# Exploring a minibinder's interface with a DUF5680 protein

The starting design is a 65-residue minibinder that rests two helices and their connecting loop against its target, a DUF5680 domain-containing protein.

Starting design: SEEQEAADRDTFRTVMEIFQELEEHGRATPATLARVMRFARRKLKGNPALLEEAKARYAELRRKQ

Target sequence: MTSDTLIKADTDVLASFLVEAKRKTYAANGESGEERRADGGRELTYESGQFLYRDRYYGFNPFVGQELVFKKGQCIWAMNYYGEVSPEVVDVKAVYAFLKAALREVDTRNPFRGPYNFTDEKYSYQNVCGGNVERFNGREVIKRGDFEIYKLSYQGGLVKI

Predicted structure:
């Protein structure tokens, strides 16, 4: 088995873990497992097998956060994000509920946020990402009709020790 | 085209619904109204009738400020 084959297998496992972690954490309804930090941040964790996932974020609107994955105590992957609901939105929580529904549909082809698209009667979600689990950047938006009411930029990749 | 007119009607409906929600919740400020109207001007520039209706509603809401 070559070095390149082992690296590919590890990144496939990482992508699968990310999908599971996201479905079990911030895409879930409610705040089960969320820990409040002394600095006002909030933190969610998920552990399965050799991996530990941590999502720590600050603010309600706008918000900023970072997701990390640790393997045997070593940070091996990170994603930063910054999101904002537009000021003319009256019901910010409704937008976040729709966002969570979209994020539950995440899959291993794009394991960072939600699917390329997701729609209900009122809102549409779109996610455009360049790169892959090793190094990526992307942007997600929610629209009401054609009116963009939410946006988030994200970037990340593997972290070398 | 029929597709473009349907899109314009959908945009207009969205604009008018947002204006109404802003008014109902006491959020129709100069800043929020301007953001919605900027969107309306950009998306409805090819449909003067609908744009003028949106402008009329905007002006009404601004007078109530």
């Amino acid at each position: 088995m070559t070095s390149d084959t082992l690296i590919k297998a590890d990144t496939d496992v990482l992508a699968s873990f990310l999908v599971e972690a996201k479905r079990k954490t911030y895409a879930a309804n409610g705040e089960s497992g969320e820990e409040r930090r002394a600095d006002g941040g909030r933190e969610l964790t998920y552990e399965s097998g050799q991996f530990l996932y941590r999502d720590r974020y600050y603010g309600f609107n706008p918000f900023v956060g970072q997701e990390l994955v640790f393997k045997k105590g070593q940070c091996i992957w990170a994603m930063n994000y910054y999101g904002e609901v537009s000021p003319e939105v009256v019901d910010v929580k409704a937008v976040y509920a729709f966002l969570k529904a979209a994020l539950r549909e995440v899959d291993t082809r794009n394991p960072f946020r939600g699917p390329y698209n997701f729609t209900d009667e009122k809102y549409s979600y779109q996610n455009v990402c360049g790169g892959n689990v090793e190094r990526f950047n992307g942007r997600e938006v929610i629209k009401r009709g054609d009116f963009e009411i939410y946006k988030l930029s994200y970037q990340g990749g593997l972290v070398k020790i | 085209s029929e597709e473009q007119e349907a899109a314009d009607r959908d945009t207009f409906r969205t604009v008018m619904e947002i204006f109404q929600e802003l008014e109902e919740h006491g959020r129709a400020t100069p800043a929020t109204l301007a953001r919605v109207m900027r969107f309306a001007r950009r998306k409805l520039k090819g449909n003067p009738a609908l744009l003028e209706e949106a402008k009329a509603r905007y002006a009404e809401l601004r007078r109530k400020q």

The binder's first helix meets the target's Arg144, a strand residue. Glu17 and Glu21 form salt bridges with it, Thr14 lies against it, and Ile18 touches both it and the target's Phe147. From the second helix, Phe39 rests on the target's Asp146 and Phe147.

A target loop carrying Pro87, Glu88 and Val90 completes the site. The binder's Leu22, Thr32 and Val36 gather around Glu88, while Arg35 forms a salt bridge with it and leans on Pro87. The binder's His25 touches Val90, and its Arg27 hydrogen-bonds to the Pro87 backbone.

All structures here, and every gain, loss or neutral effect, are computational estimates rather than measurements. Each variant is made from, and compared with, the working design, meaning the best one so far.

## The two helices and their partners

Q: What happens when the binder takes I18Q and E21D together?

A: The pair is predicted to be strongly deleterious. No reliable bound arrangement emerges. Glutamine puts a polar group where Ile18 met the target's Arg144 and Phe147, and aspartate has less reach toward Arg144 than Glu21. Either could be responsible.

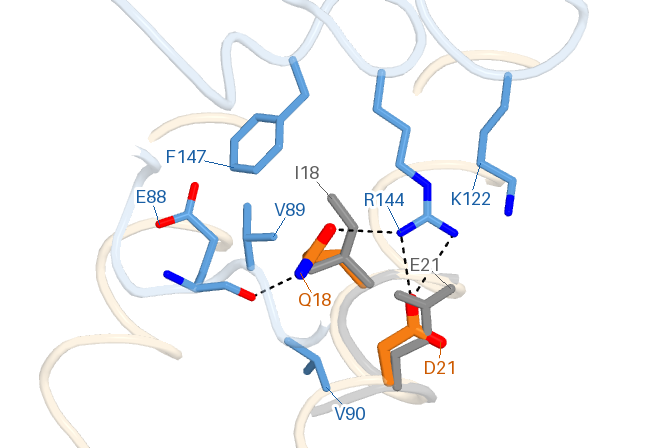
I18Q and E21D near the target's Arg144 and Phe147, with old side chains in gray, new ones in orange and target residues in blue. Only one of the repeated predictions is pictured each time, with dashes for its possible hydrogen bonds; the description keeps to bonds found in a majority of the models.

Q: How does I18L fare alongside R35W?

A: This variant is expected to be a much weaker binder. Its position on the target is uncertain. Leucine keeps position 18 hydrophobic, whereas bulky tryptophan cannot reproduce Arg35's salt bridge to the target's Glu88, but this variant cannot separate their effects.

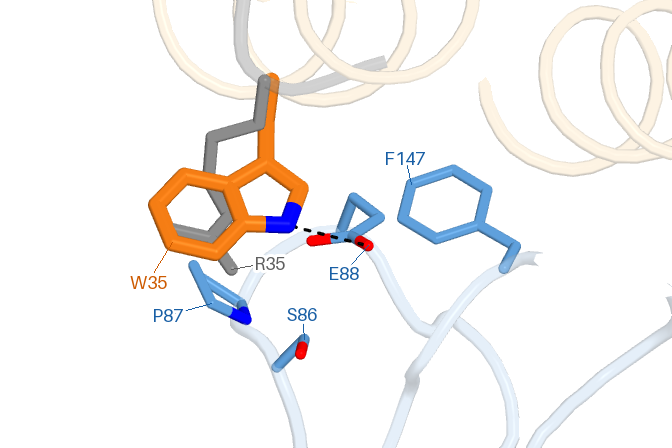
R35W beside the target's Ser86, Pro87, Glu88 and Phe147.

Q: What do A7E and T11I, early in the first helix, do?

A: They are predicted to be neutral, and the working design stays unchanged. Position 7 has no lasting target contact and position 11 only grazes the target's Asp146, before and after. A new hydrogen bond from Arg35 to the target's Ser86 brings no evident benefit.

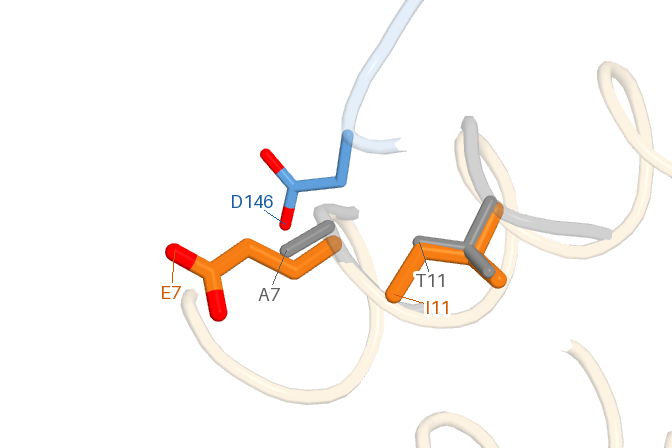
A7E and T11I, shown with the target's Asp146.

Q: What about V36H with F39Y on the second helix?

A: The calculation strongly disfavors them. It finds no dependable placement for the binder. Val36 lay against the target's Glu88, and Phe39 against Asp146 and Phe147; larger, more polar replacements may fit these spaces poorly.

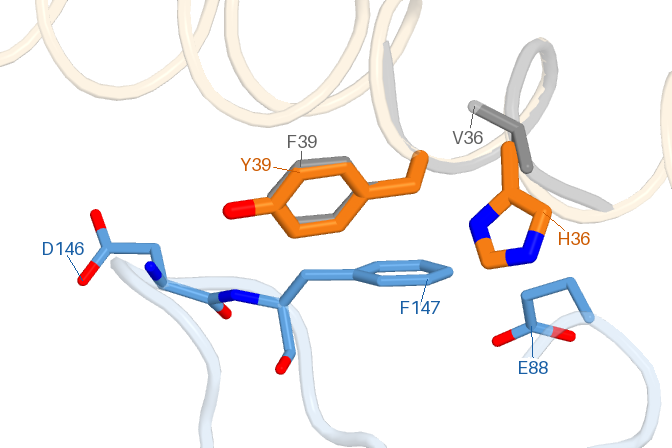
V36H and F39Y, overlaid on the earlier design's pose, with the target's Glu88, Asp146 and Phe147.

Q: What is the effect of E21A alone?

A: It is expected to reduce affinity. Alanine gives up the salt bridge to the target's Arg144 and merely brushes Val90, while the binder's Ile18 also loses touch with Arg144. Added contacts of Thr32 and Arg35 with the target loop apparently do not compensate.

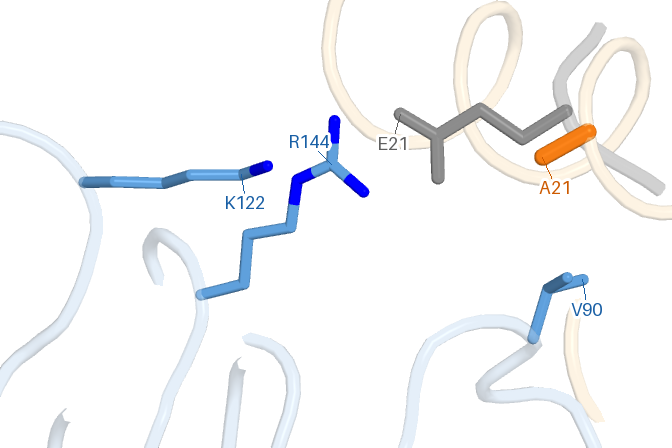
E21A with the target's Val90, Lys122 and Arg144.

Q: And E21W at the same position?

A: Tryptophan is predicted to be highly deleterious. The complex can no longer be modelled with confidence. Like alanine, it removes the charge that paired with the target's Arg144, and its bulk may add crowding.

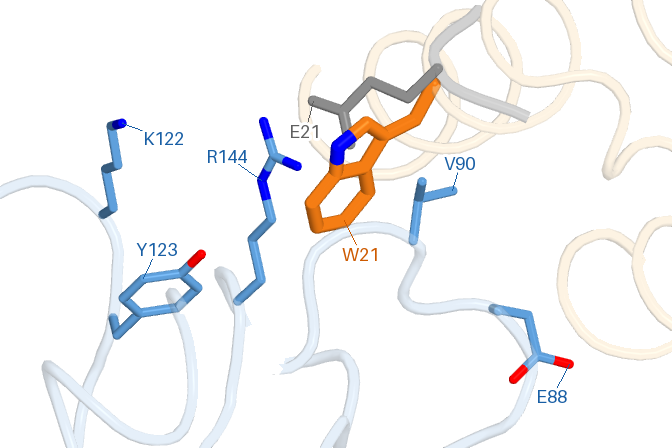
E21W among the target's Glu88, Val90, Lys122, Tyr123 and Arg144.

Q: How does the design respond to I18D?

A: A much weaker binder is expected. No convincing complex forms in the model. Although the target's Arg144 is positive, Ile18 also touched the Phe147 ring, and burying a short, charged side chain there probably costs more than any attraction repays.

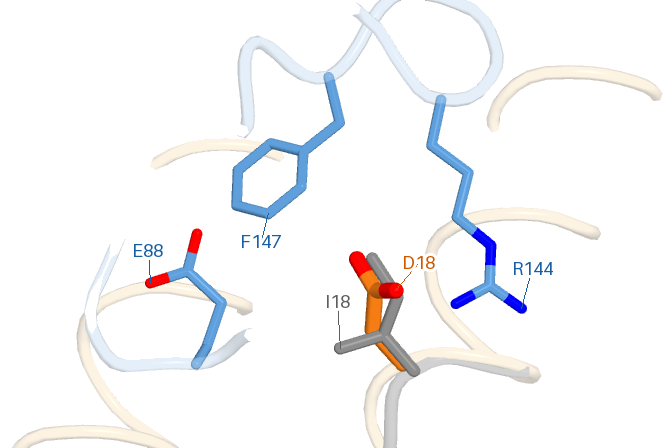
I18D, overlaid on the earlier design's pose, with the target's Glu88, Arg144 and Phe147.

## Around the target's Glu88

Q: What does R35N do on the second helix?

A: It is expected to enhance affinity, and it joins the working design. Arg35's salt bridge to the target's Glu88 gives way to a hydrogen bond and close contact from Asn35. Position 35 no longer leans on the target's Pro87, but Thr32 now does. A compact polar residue may let the helix settle more comfortably against this loop.

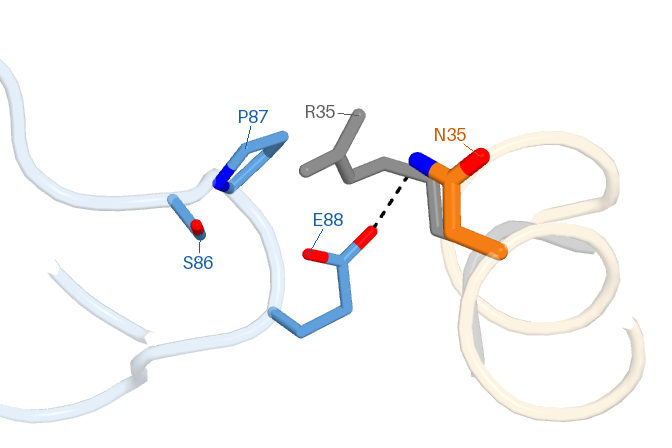
R35N beside the target's Ser86, Pro87 and Glu88.

Q: What follows from E23D together with A31G?

A: The pair is favored by the calculation, and both mutations are carried forward. Position 23 makes no persistent target contact in either form, and position 31 only skims the target's Glu88. The contacts do not explain the gain.

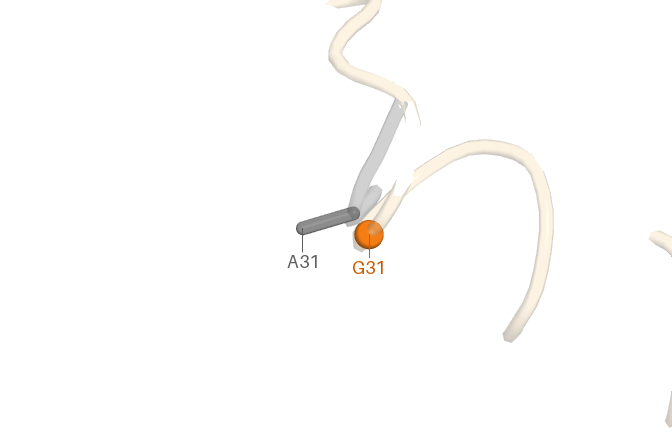
A31G, with no target residue near enough to be drawn.

## Across the target's strands and loops

Q: How does F39V fare?

A: It is expected to reduce affinity sharply. Valine still reaches the target's Phe147 but not Asp146. The working design's salt bridge from Lys43 to Asp146 also disappears, as does Asn35's close fit against the target's Glu88. New contacts from the binder's Thr11, Thr14 and Val15 do not make up for this, suggesting that the large ring helps seat the second helix.

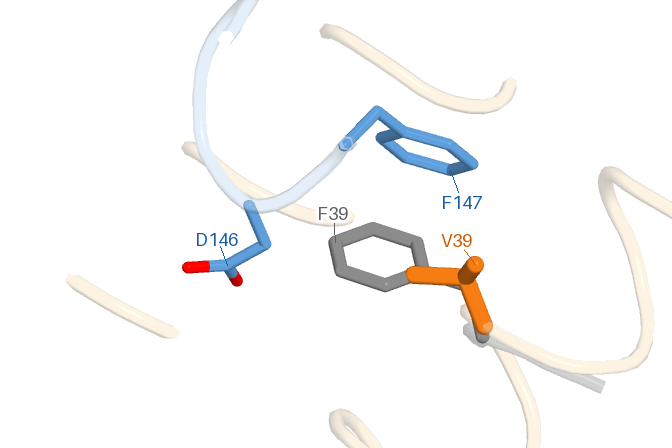
F39V with the target's Asp146 and Phe147.

Q: What happens with E17Y and E21Q?

A: This combination is strongly disfavored by the calculation. Neither position retains its salt bridge to the target's Arg144: Tyr17 simply lies against the arginine, and Gln21 grazes Val90. The binder's Thr14 and Ile18 lose Arg144 too, so charge pairing may help hold that side chain against the helix.

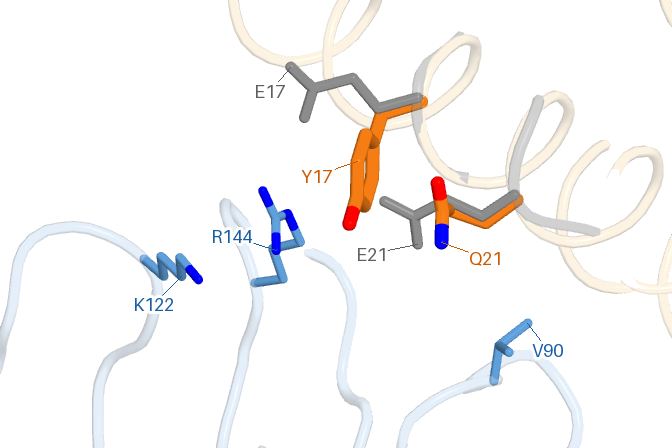
E17Y and E21Q with the target's Val90, Lys122 and Arg144.

Q: What is the result of T32K plus N35S?

A: The variant is expected to be a far weaker binder. Local contacts persist, with Lys32 against the target's Pro87 and Glu88, and Ser35 hydrogen-bonded to Glu88. Elsewhere, Arg27 loses its bond to the Pro87 backbone and Lys43 no longer rests against the target's Asp146. A shift in seating may be the cause, though neither mutation can be singled out.

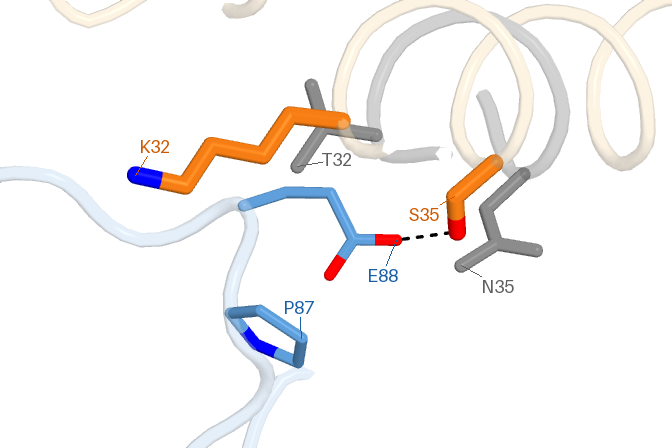
T32K and N35S beside the target's Pro87 and Glu88.

Q: How do T14L and E17K affect the design?

A: Together they are predicted to be neutral, and they are not kept. Leu14 maintains contact with the target's Arg144, while Lys17 loses the salt bridge and Ile18 slips off the arginine. Glu17 may be dispensable while Glu21 remains, or leucine may offset its loss.

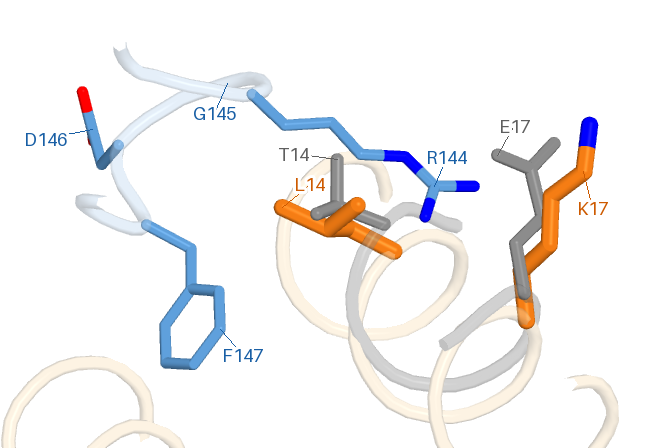
T14L and E17K near the target's Arg144, Gly145, Asp146 and Phe147.

Q: What about I18K combined with K43N?

A: The two are predicted to be severely deleterious. The binder has no trustworthy placement. Lysine brings a positive charge to a hydrophobic position beside the target's Arg144, and Asn43 cannot keep the salt bridge to the target's Asp146. Both could contribute.

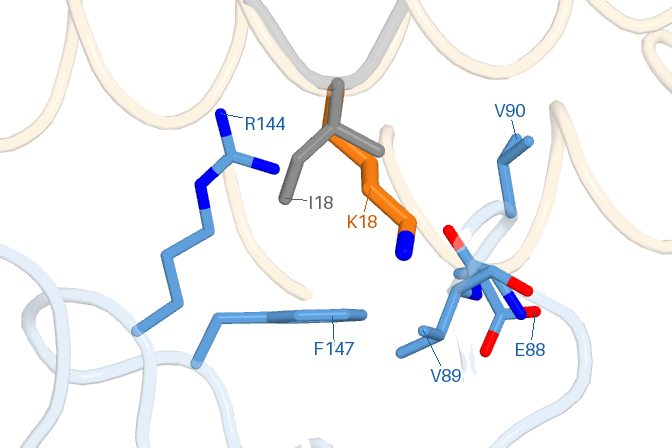
I18K, overlaid on the earlier design's pose, with the target's Glu88, Arg144 and Phe147.

Q: What do T14V and F19W do on the first helix?

A: They are predicted to be beneficial, and both enter the working design. Val14 lies against the target's Arg144 as threonine did, with a methyl replacing the hydroxyl. Position 19 has no stable target contact before or after, but Val36 now reaches the target's Phe147. The gain might reflect a more hydrophobic contact at 14 or an adjustment of the helices around Trp19.

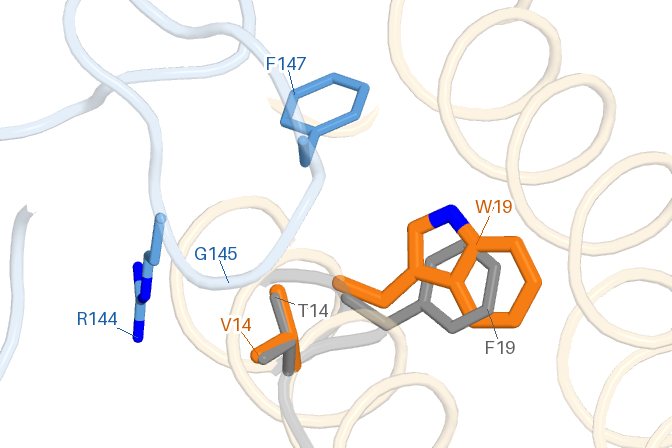
T14V and F19W, shown with the target's Arg144, Gly145 and Phe147.

Q: How does V14E fare with F39R?

A: A large reduction in affinity is expected. The model offers no reliable complex. Charges replace the hydrophobic side chains that met the target's Arg144, Asp146 and Phe147. Each has an opposite charge nearby, but such pairing apparently cannot substitute for the original fit.

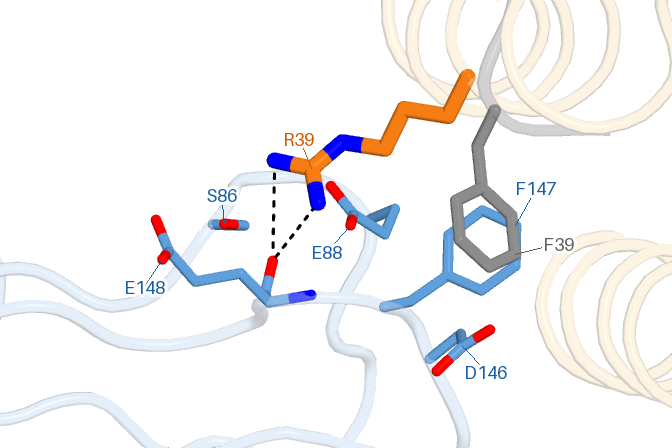
F39R among the target's Ser86, Glu88, Asp146, Phe147 and Glu148.

Q: What does I18L do by itself?

A: It is predicted to be neutral, so Ile18 stays. Leucine preserves the contacts with the target's Arg144 and Phe147, though Thr32 loses touch with the target's Glu88. This points toward R35W as the trouble in the earlier pairing, with the caveat that the working design has since changed.

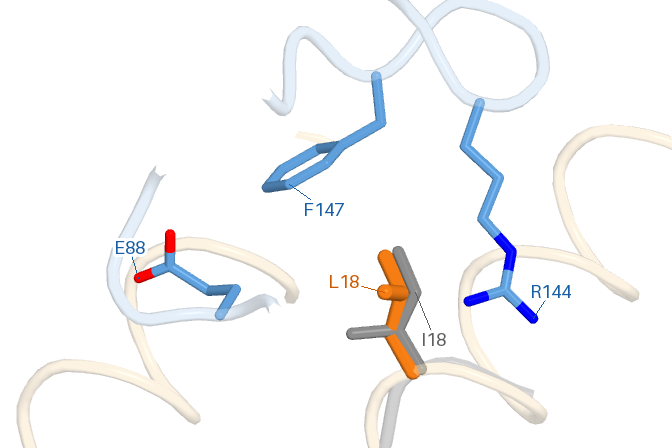
I18L with the target's Glu88, Arg144 and Phe147.

Q: What is the effect of R27F in the binder's loop?

A: This variant is expected to be a weaker binder. Phenylalanine settles against the target's Val90, but the hydrogen bond to the Pro87 backbone is gone. That polar link seems to be worth more than the new hydrophobic contact.

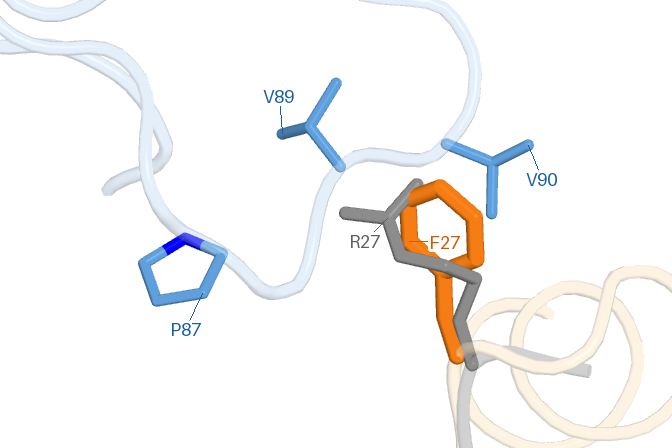
R27F beside the target's Pro87, Val89 and Val90.

Q: What comes of V14M together with F39A?

A: The calculation heavily disfavors the pair. Met14 touches the target's Phe147 as well as Arg144, and the binder's Thr11 and Val15 also reach that ring. However, Ala39 loses the target's Asp146, and the close fits of Ile18 with Arg144, Asn35 with Glu88 and Val36 with Phe147 disappear. The resemblance to F39V suggests that the missing ring at 39 is the main cost.

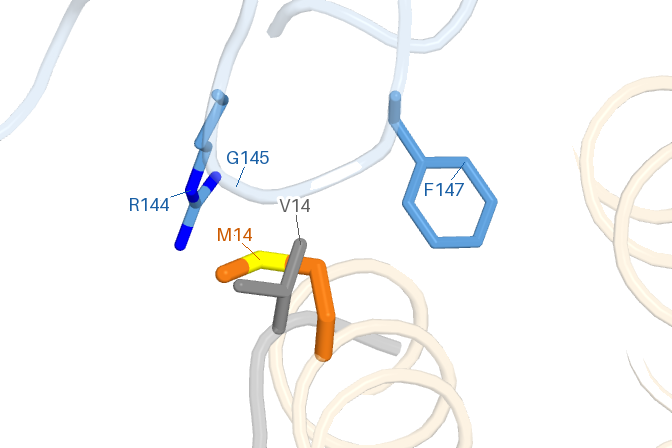
V14M with the target's Arg144, Gly145 and Phe147.

## The whole interface

The best design overall carries T14V, F19W, E23D, A31G and R35N. It is expected to be a much stronger binder than the starting design, and its interface is predicted with confidence.

Final design: SEEQEAADRDTFRVVMEIWQELDEHGRATPGTLANVMRFARRKLKGNPALLEEAKARYAELRRKQ

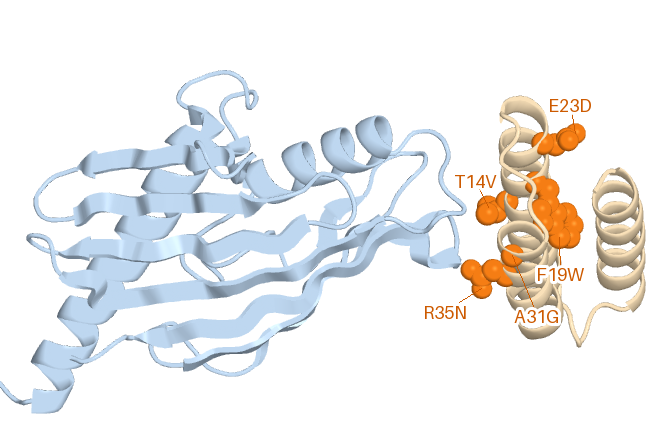
The final complex, with the target in pale blue, the binder in pale orange and side chains that differ from the start as orange spheres.

Around the target's Arg144, the predictions favor glutamate at binder position 21 and a hydrophobic isoleucine or leucine at 18. Glu17 adds a salt bridge that appears more negotiable, and valine suits position 14. At the target's Asp146 and Phe147, they favor phenylalanine at binder position 39, supported by Val36 against the target's ring and Lys43 paired with its aspartate.

Along the target's loop from Pro87 to Val90, they favor compact, hydrogen-bonding asparagine at binder position 35 and arginine at 27, with Leu22, His25 and Thr32 completing the surface. Of the retained mutations, only R35N is tested alone; the others are supported as pairs.

The predictions argue against shrinking Phe39, charging position 18, removing the acid at 21 or trading Arg27's backbone hydrogen bond for a hydrophobic contact. They favor a well-fitted hydrophobic centre bordered by polar side chains of suitable charge and reach.